# A nanobody against a Burkholderiales carboxypeptidase regulatory-like domain

Target, the carboxypeptidase regulatory-like domain: MFSTHHALRRGALIGALAIGFLSPGLSQAAEVHHSGDVSYACGGVGEDNLKALQAMAPRFNLGFWMVEGPQGAYLANVPIQVKHEGKTVAAFTADGPLCYLKVPSGSYTIEGTHRQQKQSITVQTGNKNAYLRWTQ

Starting nanobody (VHH): QVQLQESGGGLVQAGGSLRLSCAVSGIAVSIADMYWYRQAPGKQRELVAIILSEGYPMYADSAKGRFTISRDNTKNTVYLQMDNLKPEDTAVYYCNAWLNNDNYWGQGTQVTVSS

Backbone model:
């Protein structure tokens, strides 16, 4: 009997149900994505989306903001590469100014590209409030 | 010396395809993060696509589903396959490489998409 195994594999389709709703006025909720040993969730465009994302913070052990200029204007659509010991362990486009990661304990380099500039920071697990900043 | 040379631009009708090439000398494309940018007249240069040194591709929203970045490590060349071209894709396309803290630019190749 394989019903439990089929249900577990079909559990990956729960995200597809969220994708299937295109109703006006619905708040966009942050989705958790997976790449190898890395889980991540990005967002923070709009107050409700930011609150929903921040409510998920206990699930994660690393987090960073993406900002530019002296006022710290929030960025979106930033291509991100996460490195550990010189190797890329995740790569994604951040669709809002805040990302949370769940990664094995250690030190990680977060690299982003914005306005033809690559910026990076090194972050220890446990820090959920790091800043990746462009001086534009 | 590191040099990047773009080619493959030209005039194409809307709905058509072009493949851009970026031939690289002086560094291996397999150890650099490689980028395609474009710049239309009077506009800021914008990111189109990235292929990371470990082979991961990433795309701007304007390119997703229509453009494909790839590379051939034996030819030390990066490609941008552009399908279903639109007049708004008209721009000079630039290849860019990042290795450590250095970045390098090509001189660009013109793509013109007629309506």
């Amino acid at each position: 009997m394989f019903s439990t195994h089929h249900a577990l594999r079909r559990g990956a389709l729960i995200g597809a149900l969220a994708i299937g709703f295109l109703s006006p006025g619905l708040s966009q909720a942050a989705e958790v994505h997976h790449s190898g040993d890395v889980s991540y969730a990005c967002g923070g465009v709009g107050e409700d989306n930011l609150k929903a994302l921040q409510a998920m913070a206990p699930r994660f052990n690393l987090g960073f903001w993406m900002v530019e200029g002296p006022q710290g204007a929030y960025l979106a659509n930033v291509p991100i590469q996460v490195k550990h010991e010189g190797k890329t362990v995740a790569a994604f486009t951040a669709d809002g100014p805040l990302c949370y990661l769940k990664v094995p304990s250690g030190s990680y380099t977060i690299e982003g590209t914005h306005r033809q500039q690559k910026q990076s920071i090194t972050v220890q697990t446990g820090n959920k409030n790091a800043y990746l900043r462009w001086t534009q | 010396q590191v040099q990047l040379q773009e080619s493959g631009g030209g005039l194409v009708q809307a709905g058509g395809s072009l493949r851009l090439s970026c031939a690289v000398s002086g560094i291996a494309v397999s150890i650099a993060d490689m980028y395609w940018y474009r710049q239309a007249p009077g506009k800021q240069r914008e990111l189109v696509a990235i292929i990371l040194s470990e082979g991961y591709p990433m795309y701007a929203d304007s390119a997703k589903g229509r453009f494909t970045i790839s590379r051939d490590n034996t030819k030390n060349t990066v490609y941008l396959q552009m399908d279903n071209l639109k007049p708004e894709d008209t721009a000079v396309y630039y290849c860019n490489a990042w290795l450590n803290n250095d970045n390098y630019w090509g001189q660009g190749t013109q793509v013109t998409v007629s309506s």

Residues are numbered sequentially along each chain, not by an antibody scheme. Everything said here about binding was inferred from computed structures, and nothing was measured.

The site lay mostly on the target's strands, taking in Pro79 to Gln81, Thr88, Ala91 to Thr93, Glu111, Thr113, Gln117 and Lys118, along with the loop residues Arg115 and Gln116. In the starting model, the nanobody's CDR2 covered the area around target Pro79 and Ala91, while CDR1 made polar contacts with Gln81, Thr113 and Lys118. CDR3 lay against target Gln117 and Lys118, and framework residues gathered around Gln116.

Each variant was compared with the template, meaning the best design up to that point, which at first was the starting nanobody.

## The Pro79 patch and the Lys118 strand

The I50P change in CDR2 gave a far lower predicted affinity. Binder Ile50 had rested against target Pro79, and with proline there the nanobody could not be placed reliably. Proline offers less reach and has no backbone NH, so it may have both weakened the nonpolar contact and disturbed the local backbone.

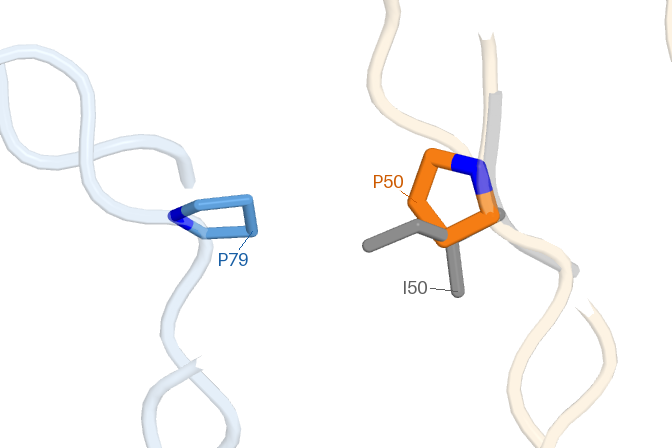
I50P overlaid on the template's pose beside target Pro79, with the old side chain gray, the new one orange and the target blue. Here and below, any dashes link polar atoms that lie close in one sampled model; the text follows the consensus of the predictions, so the two can differ.

Together, D33Y in CDR1 and W98E in CDR3 scored far below the template. Binder Asp33 had formed a hydrogen bond to target Gln81 and a salt bridge with Lys118, despite lying near the like-charged Glu111. Binder Trp98 had lain against target Gln117 and Lys118. The variant had no dependable pose, and the loss could have come from removing the salt bridge, the broad ring or both.

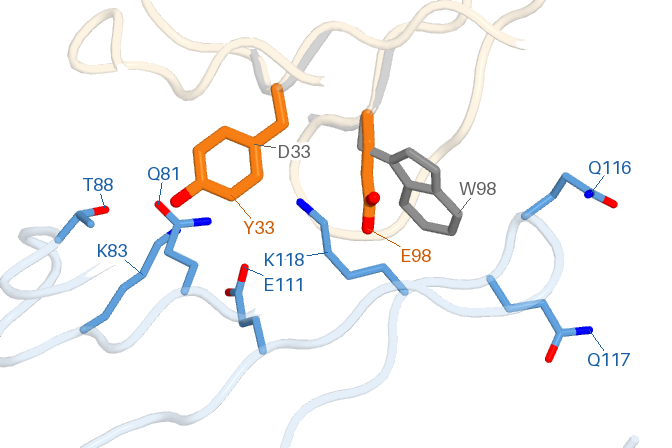
D33Y and W98E on the template's pose, with target Gln81, Glu111, Gln117 and Lys118.

I50N was predicted to be very harmful. The contact between binder Ile50 and target Pro79 gave way to an uncertain docking. Asparagine is close to isoleucine in size, but its amide seeks hydrogen bonds that a proline ring cannot supply, which probably made it a poor partner.

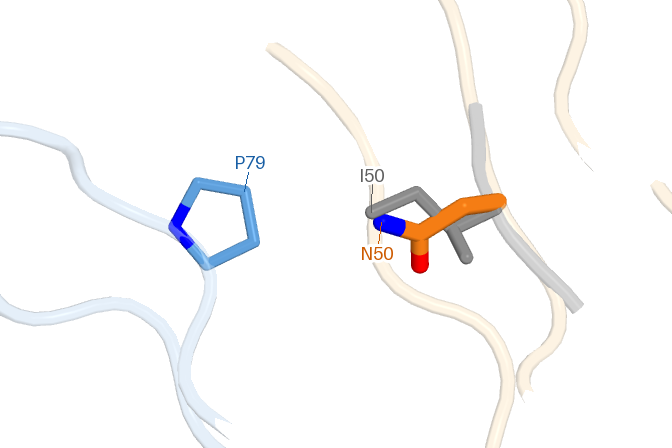
I50N on the template's pose, next to target Pro79.

A variant combining E54N and W98Y fell far below the template. Binder Glu54 had only grazed target Thr88, whereas Trp98 had covered target Gln117 and Lys118. The smaller ring was a plausible cause, but with paired changes and no trustworthy model of the complex, the blame could not be assigned.

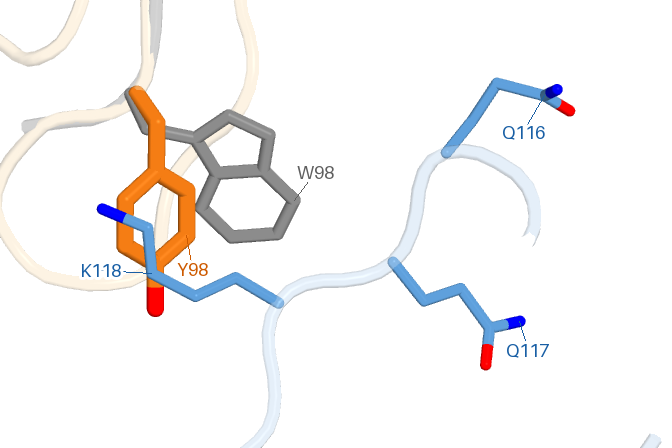
W98Y on the template's pose, facing target Gln116, Gln117 and Lys118.

## CDR2 and its neighbors across the strands

With L52T and M58W, predicted affinity was much lower. Binder Leu52 had leaned on target Gln81, and Met58 had spanned target Pro79, Ala91 and Phe92. No clear arrangement emerged for the variant. Threonine may have been too short, or tryptophan too bulky to follow a surface that flexible methionine fitted, but neither change was tried alone.

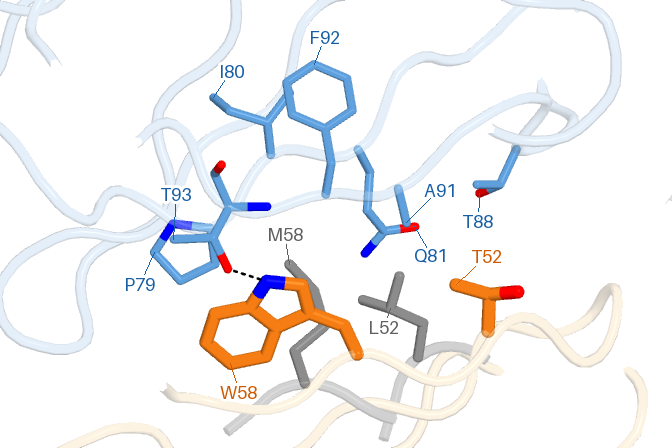
L52T and M58W with target residues including Pro79, Gln81, Ala91 and Phe92.

I50L scored below the template, though by less than the proline and asparagine variants had. The modelled placement was again uncertain, so it was unclear whether leucine still reached target Pro79. Taken together, the substitutions suggested that a nonpolar chain of this size mattered at binder position 50, and that isoleucine's branching near the backbone mattered too.

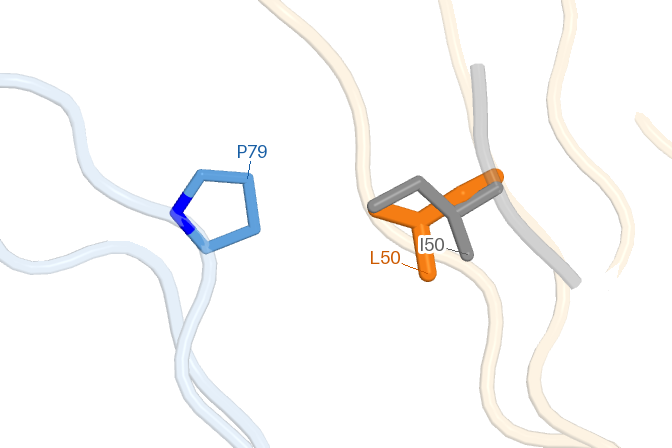
I50L beside target Pro79.

Y56S lowered predicted affinity sharply. Binder Tyr56 had sat against target Ala91, and the serine variant found no convincing pose. In this template, a small polar side chain may have left too little nonpolar surface facing the alanine's methyl group.

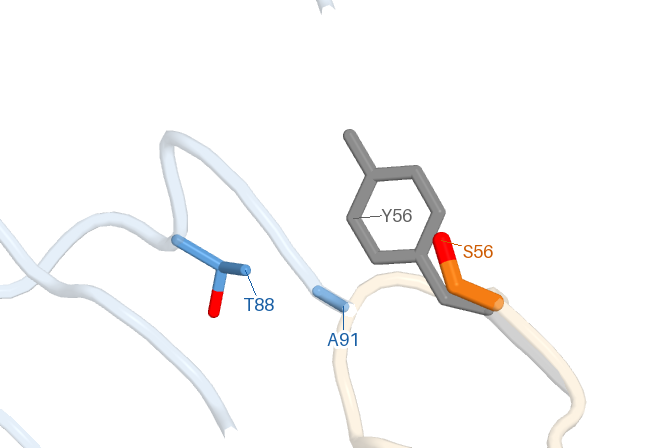
Y56S on the template's pose, near target Thr88 and Ala91.

In CDR1, Y35L was predicted to be strongly harmful. Binder Tyr35 had both pressed against target Thr113 and hydrogen-bonded to it, while the variant's contacts could not be established. Leucine lacks the hydroxyl and the flat ring, and either loss could have accounted for the drop.

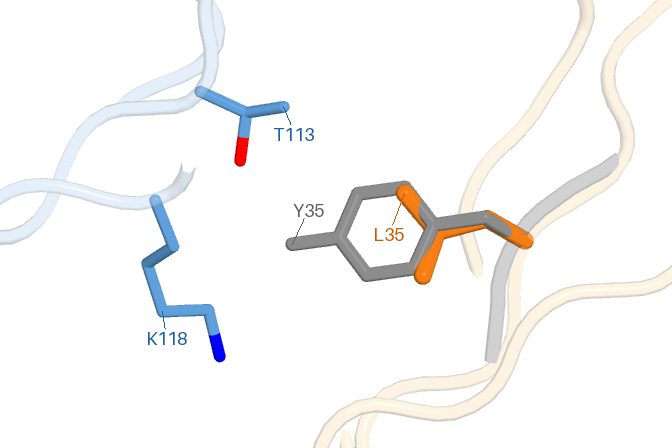
Y35L on the template's pose, with target Thr113 and Lys118.

Pairing Y56K with W98Y put the variant far below the template. The changes replaced the rings that had met target Ala91 on one side and Gln117 and Lys118 on the other, and no reliable complex was predicted. Lysine was a doubtful match for a small nonpolar residue like alanine, but its effect could not be separated from that of W98Y.

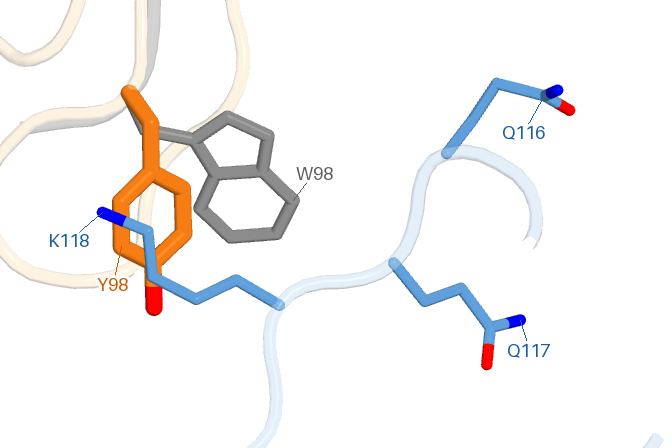
W98Y overlaid on the template's pose, alongside target Gln116 to Lys118.

E54L on its own gave a far lower predicted affinity. Binder Glu54 had made only glancing contact with target Thr88, yet leucine left the docking unresolved. The contacts did not explain so large an effect. Possibly the CDR2 loop needed a charged or polar residue there.

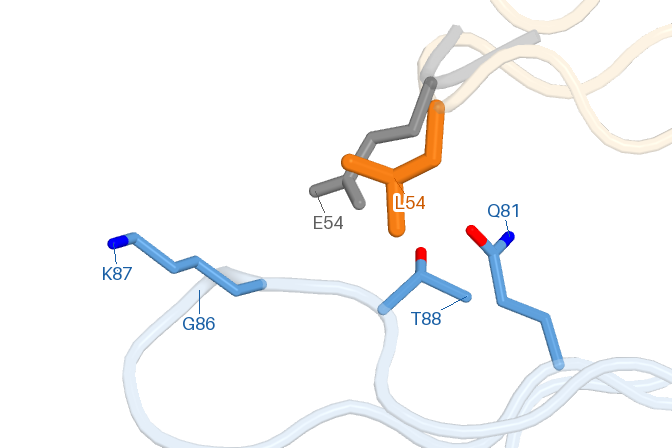
E54L on the template's pose, with target Gln81, Gly86, Lys87 and Thr88.

The L52D variant also scored far below the template. Binder Leu52 had nestled against target Gln81, and no credible pose was found with aspartate. A carboxylate is costly to strip of water without a compensating partner, so it probably made a poor substitute for leucine's hydrocarbon surface.

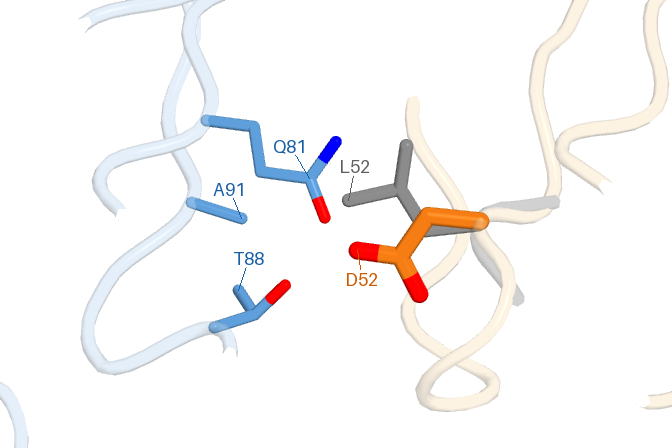
L52D on the template's pose, near target Gln81, Thr88 and Ala91.

E54M with M58R was predicted to be very harmful. Binder Glu54's light touch on target Thr88 and Met58's contact with Pro79, Ala91 and Phe92 had no interpretable counterparts in the variant. Arginine would have brought charge to a nonpolar patch, but E54L had already shown that replacing Glu54 could be costly by itself.

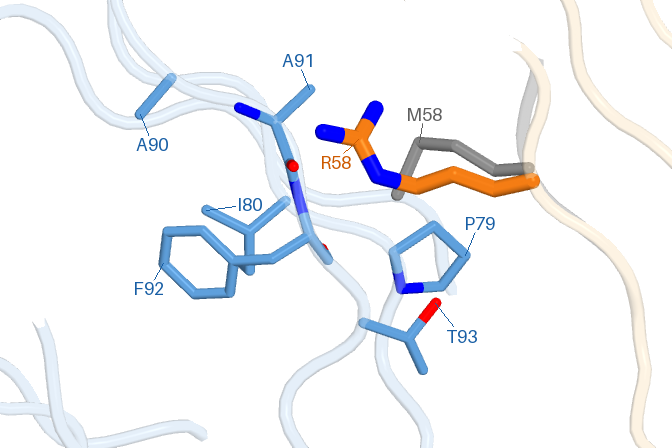
M58R on the template's pose, with target residues including Pro79, Ala91 and Phe92.

## CDR1, CDR3 and the stretch from Gln116 to Lys118

I31E in CDR1 and N103Q in CDR3 together gave a far higher predicted affinity, and this variant became the template. Binder position 31 had no persistent contact with the target as either isoleucine or glutamate. Binder Asn103 had none either, but Gln103, longer by a methylene, just reached target Gln116 and Gln117.

Such light contact did not readily explain a large gain. The extra reach may have helped, or glutamate may have suited the CDR1 loop better than isoleucine did. Neither change was isolated, so the credit belonged to the pair.

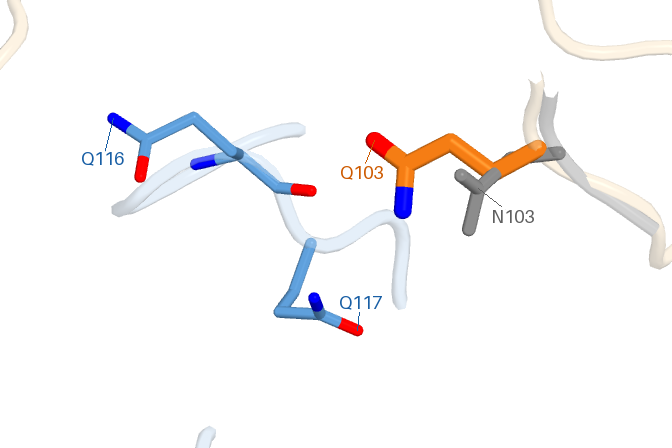
N103Q beside target Gln116 and Gln117.

W98Y, made alone on the new template, scored far below it. Binder Trp98 had lain across target Gln117 and Lys118. Tyr98 stayed against Lys118 and gained a hydrogen bond to its backbone, but lost the contact with Gln117. The indole's wider coverage was apparently worth more than the added bond, which also suggested that W98Y had contributed to the earlier paired losses.

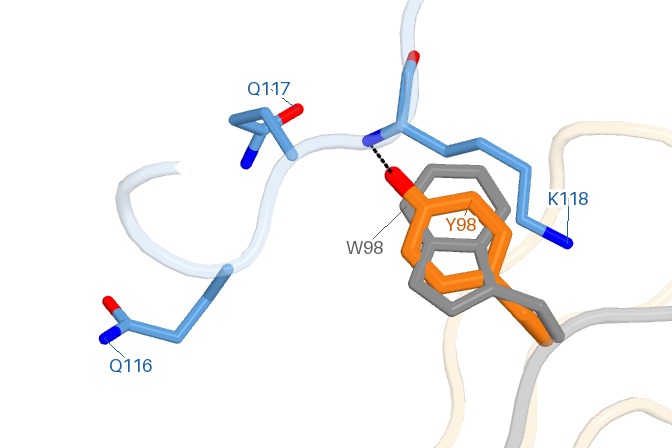
W98Y with target Gln116, Gln117 and Lys118.

## The CDR2 edge at Ala91

Y56T was predicted to be helpful and was carried forward. In this template, binder Tyr56 no longer held a consistent contact with the target, and Thr56 lightly brushed target Ala91. That small difference left the gain largely unexplained. Threonine's methyl group and branched shape may have supplied something that serine lacked. However, Y56S had been made when the tyrosine still rested on Ala91, so the different template could also have accounted for the contrast.

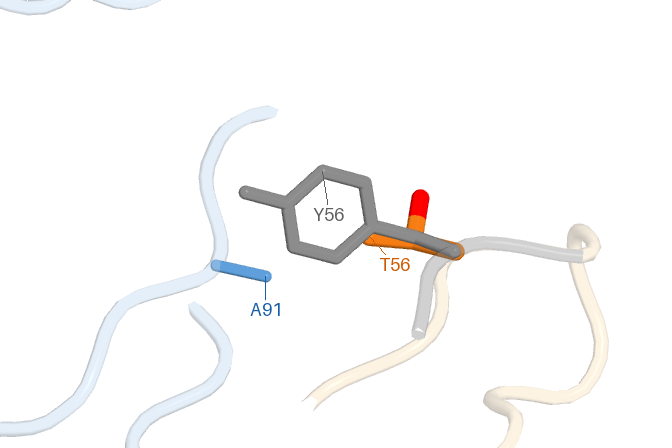
Y56T next to target Ala91.

## The whole interface

The best design overall: QVQLQESGGGLVQAGGSLRLSCAVSGIAVSEADMYWYRQAPGKQRELVAIILSEGTPMYADSAKGRFTISRDNTKNTVYLQMDNLKPEDTAVYYCNAWLNNDQYWGQGTQVTVSS

It carried I31E, Y56T and N103Q, and its predicted affinity was far higher than that of the starting nanobody, although the interface was modelled with only moderate confidence. In that model, binder Gln103 hydrogen-bonded to the backbone of target Gln116, and binder Glu54 sat against target Thr88. Most of the starting contacts persisted.

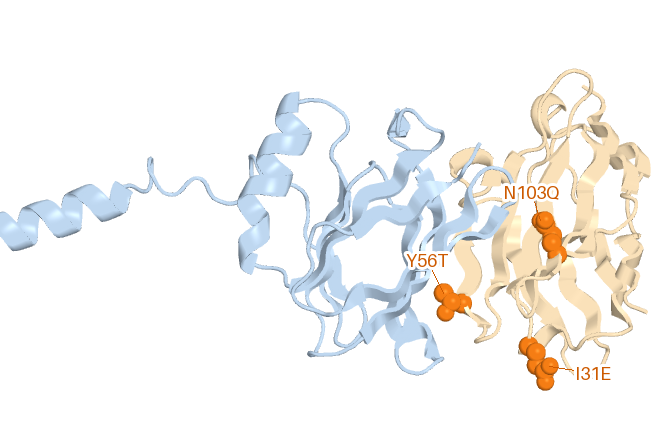
The final complex, with the target pale blue, the binder pale orange and the side chains changed by I31E, Y56T and N103Q as orange spheres.

The predictions favored a binder with well-fitted nonpolar side chains over the target's strands: Ile50 on Pro79, Leu52 on Gln81 and a broad Trp98 across Gln117 and Lys118. They also favored keeping binder Tyr35, with its ring and hydrogen bond at target Thr113, and the acidic Glu54 beside target Thr88. Binder Asp33 supplied the salt bridge to Lys118 and Met58 covered the nonpolar patch, though both were changed only in pairs. In the framework, Tyr37, Arg45 and Trp105 met target Gln116 and Leu47 met Pro79, but none was varied.

The predicted gains came at the margins, from binder Glu31 and Gln103 together and then from a compact Thr56. The predictions argued against shrinking the rings at binder positions 35 and 98, putting asparagine at 50 or aspartate at 52, and making position 54 nonpolar. Where the binder already fitted closely, even conservative changes such as I50L and W98Y lowered predicted affinity.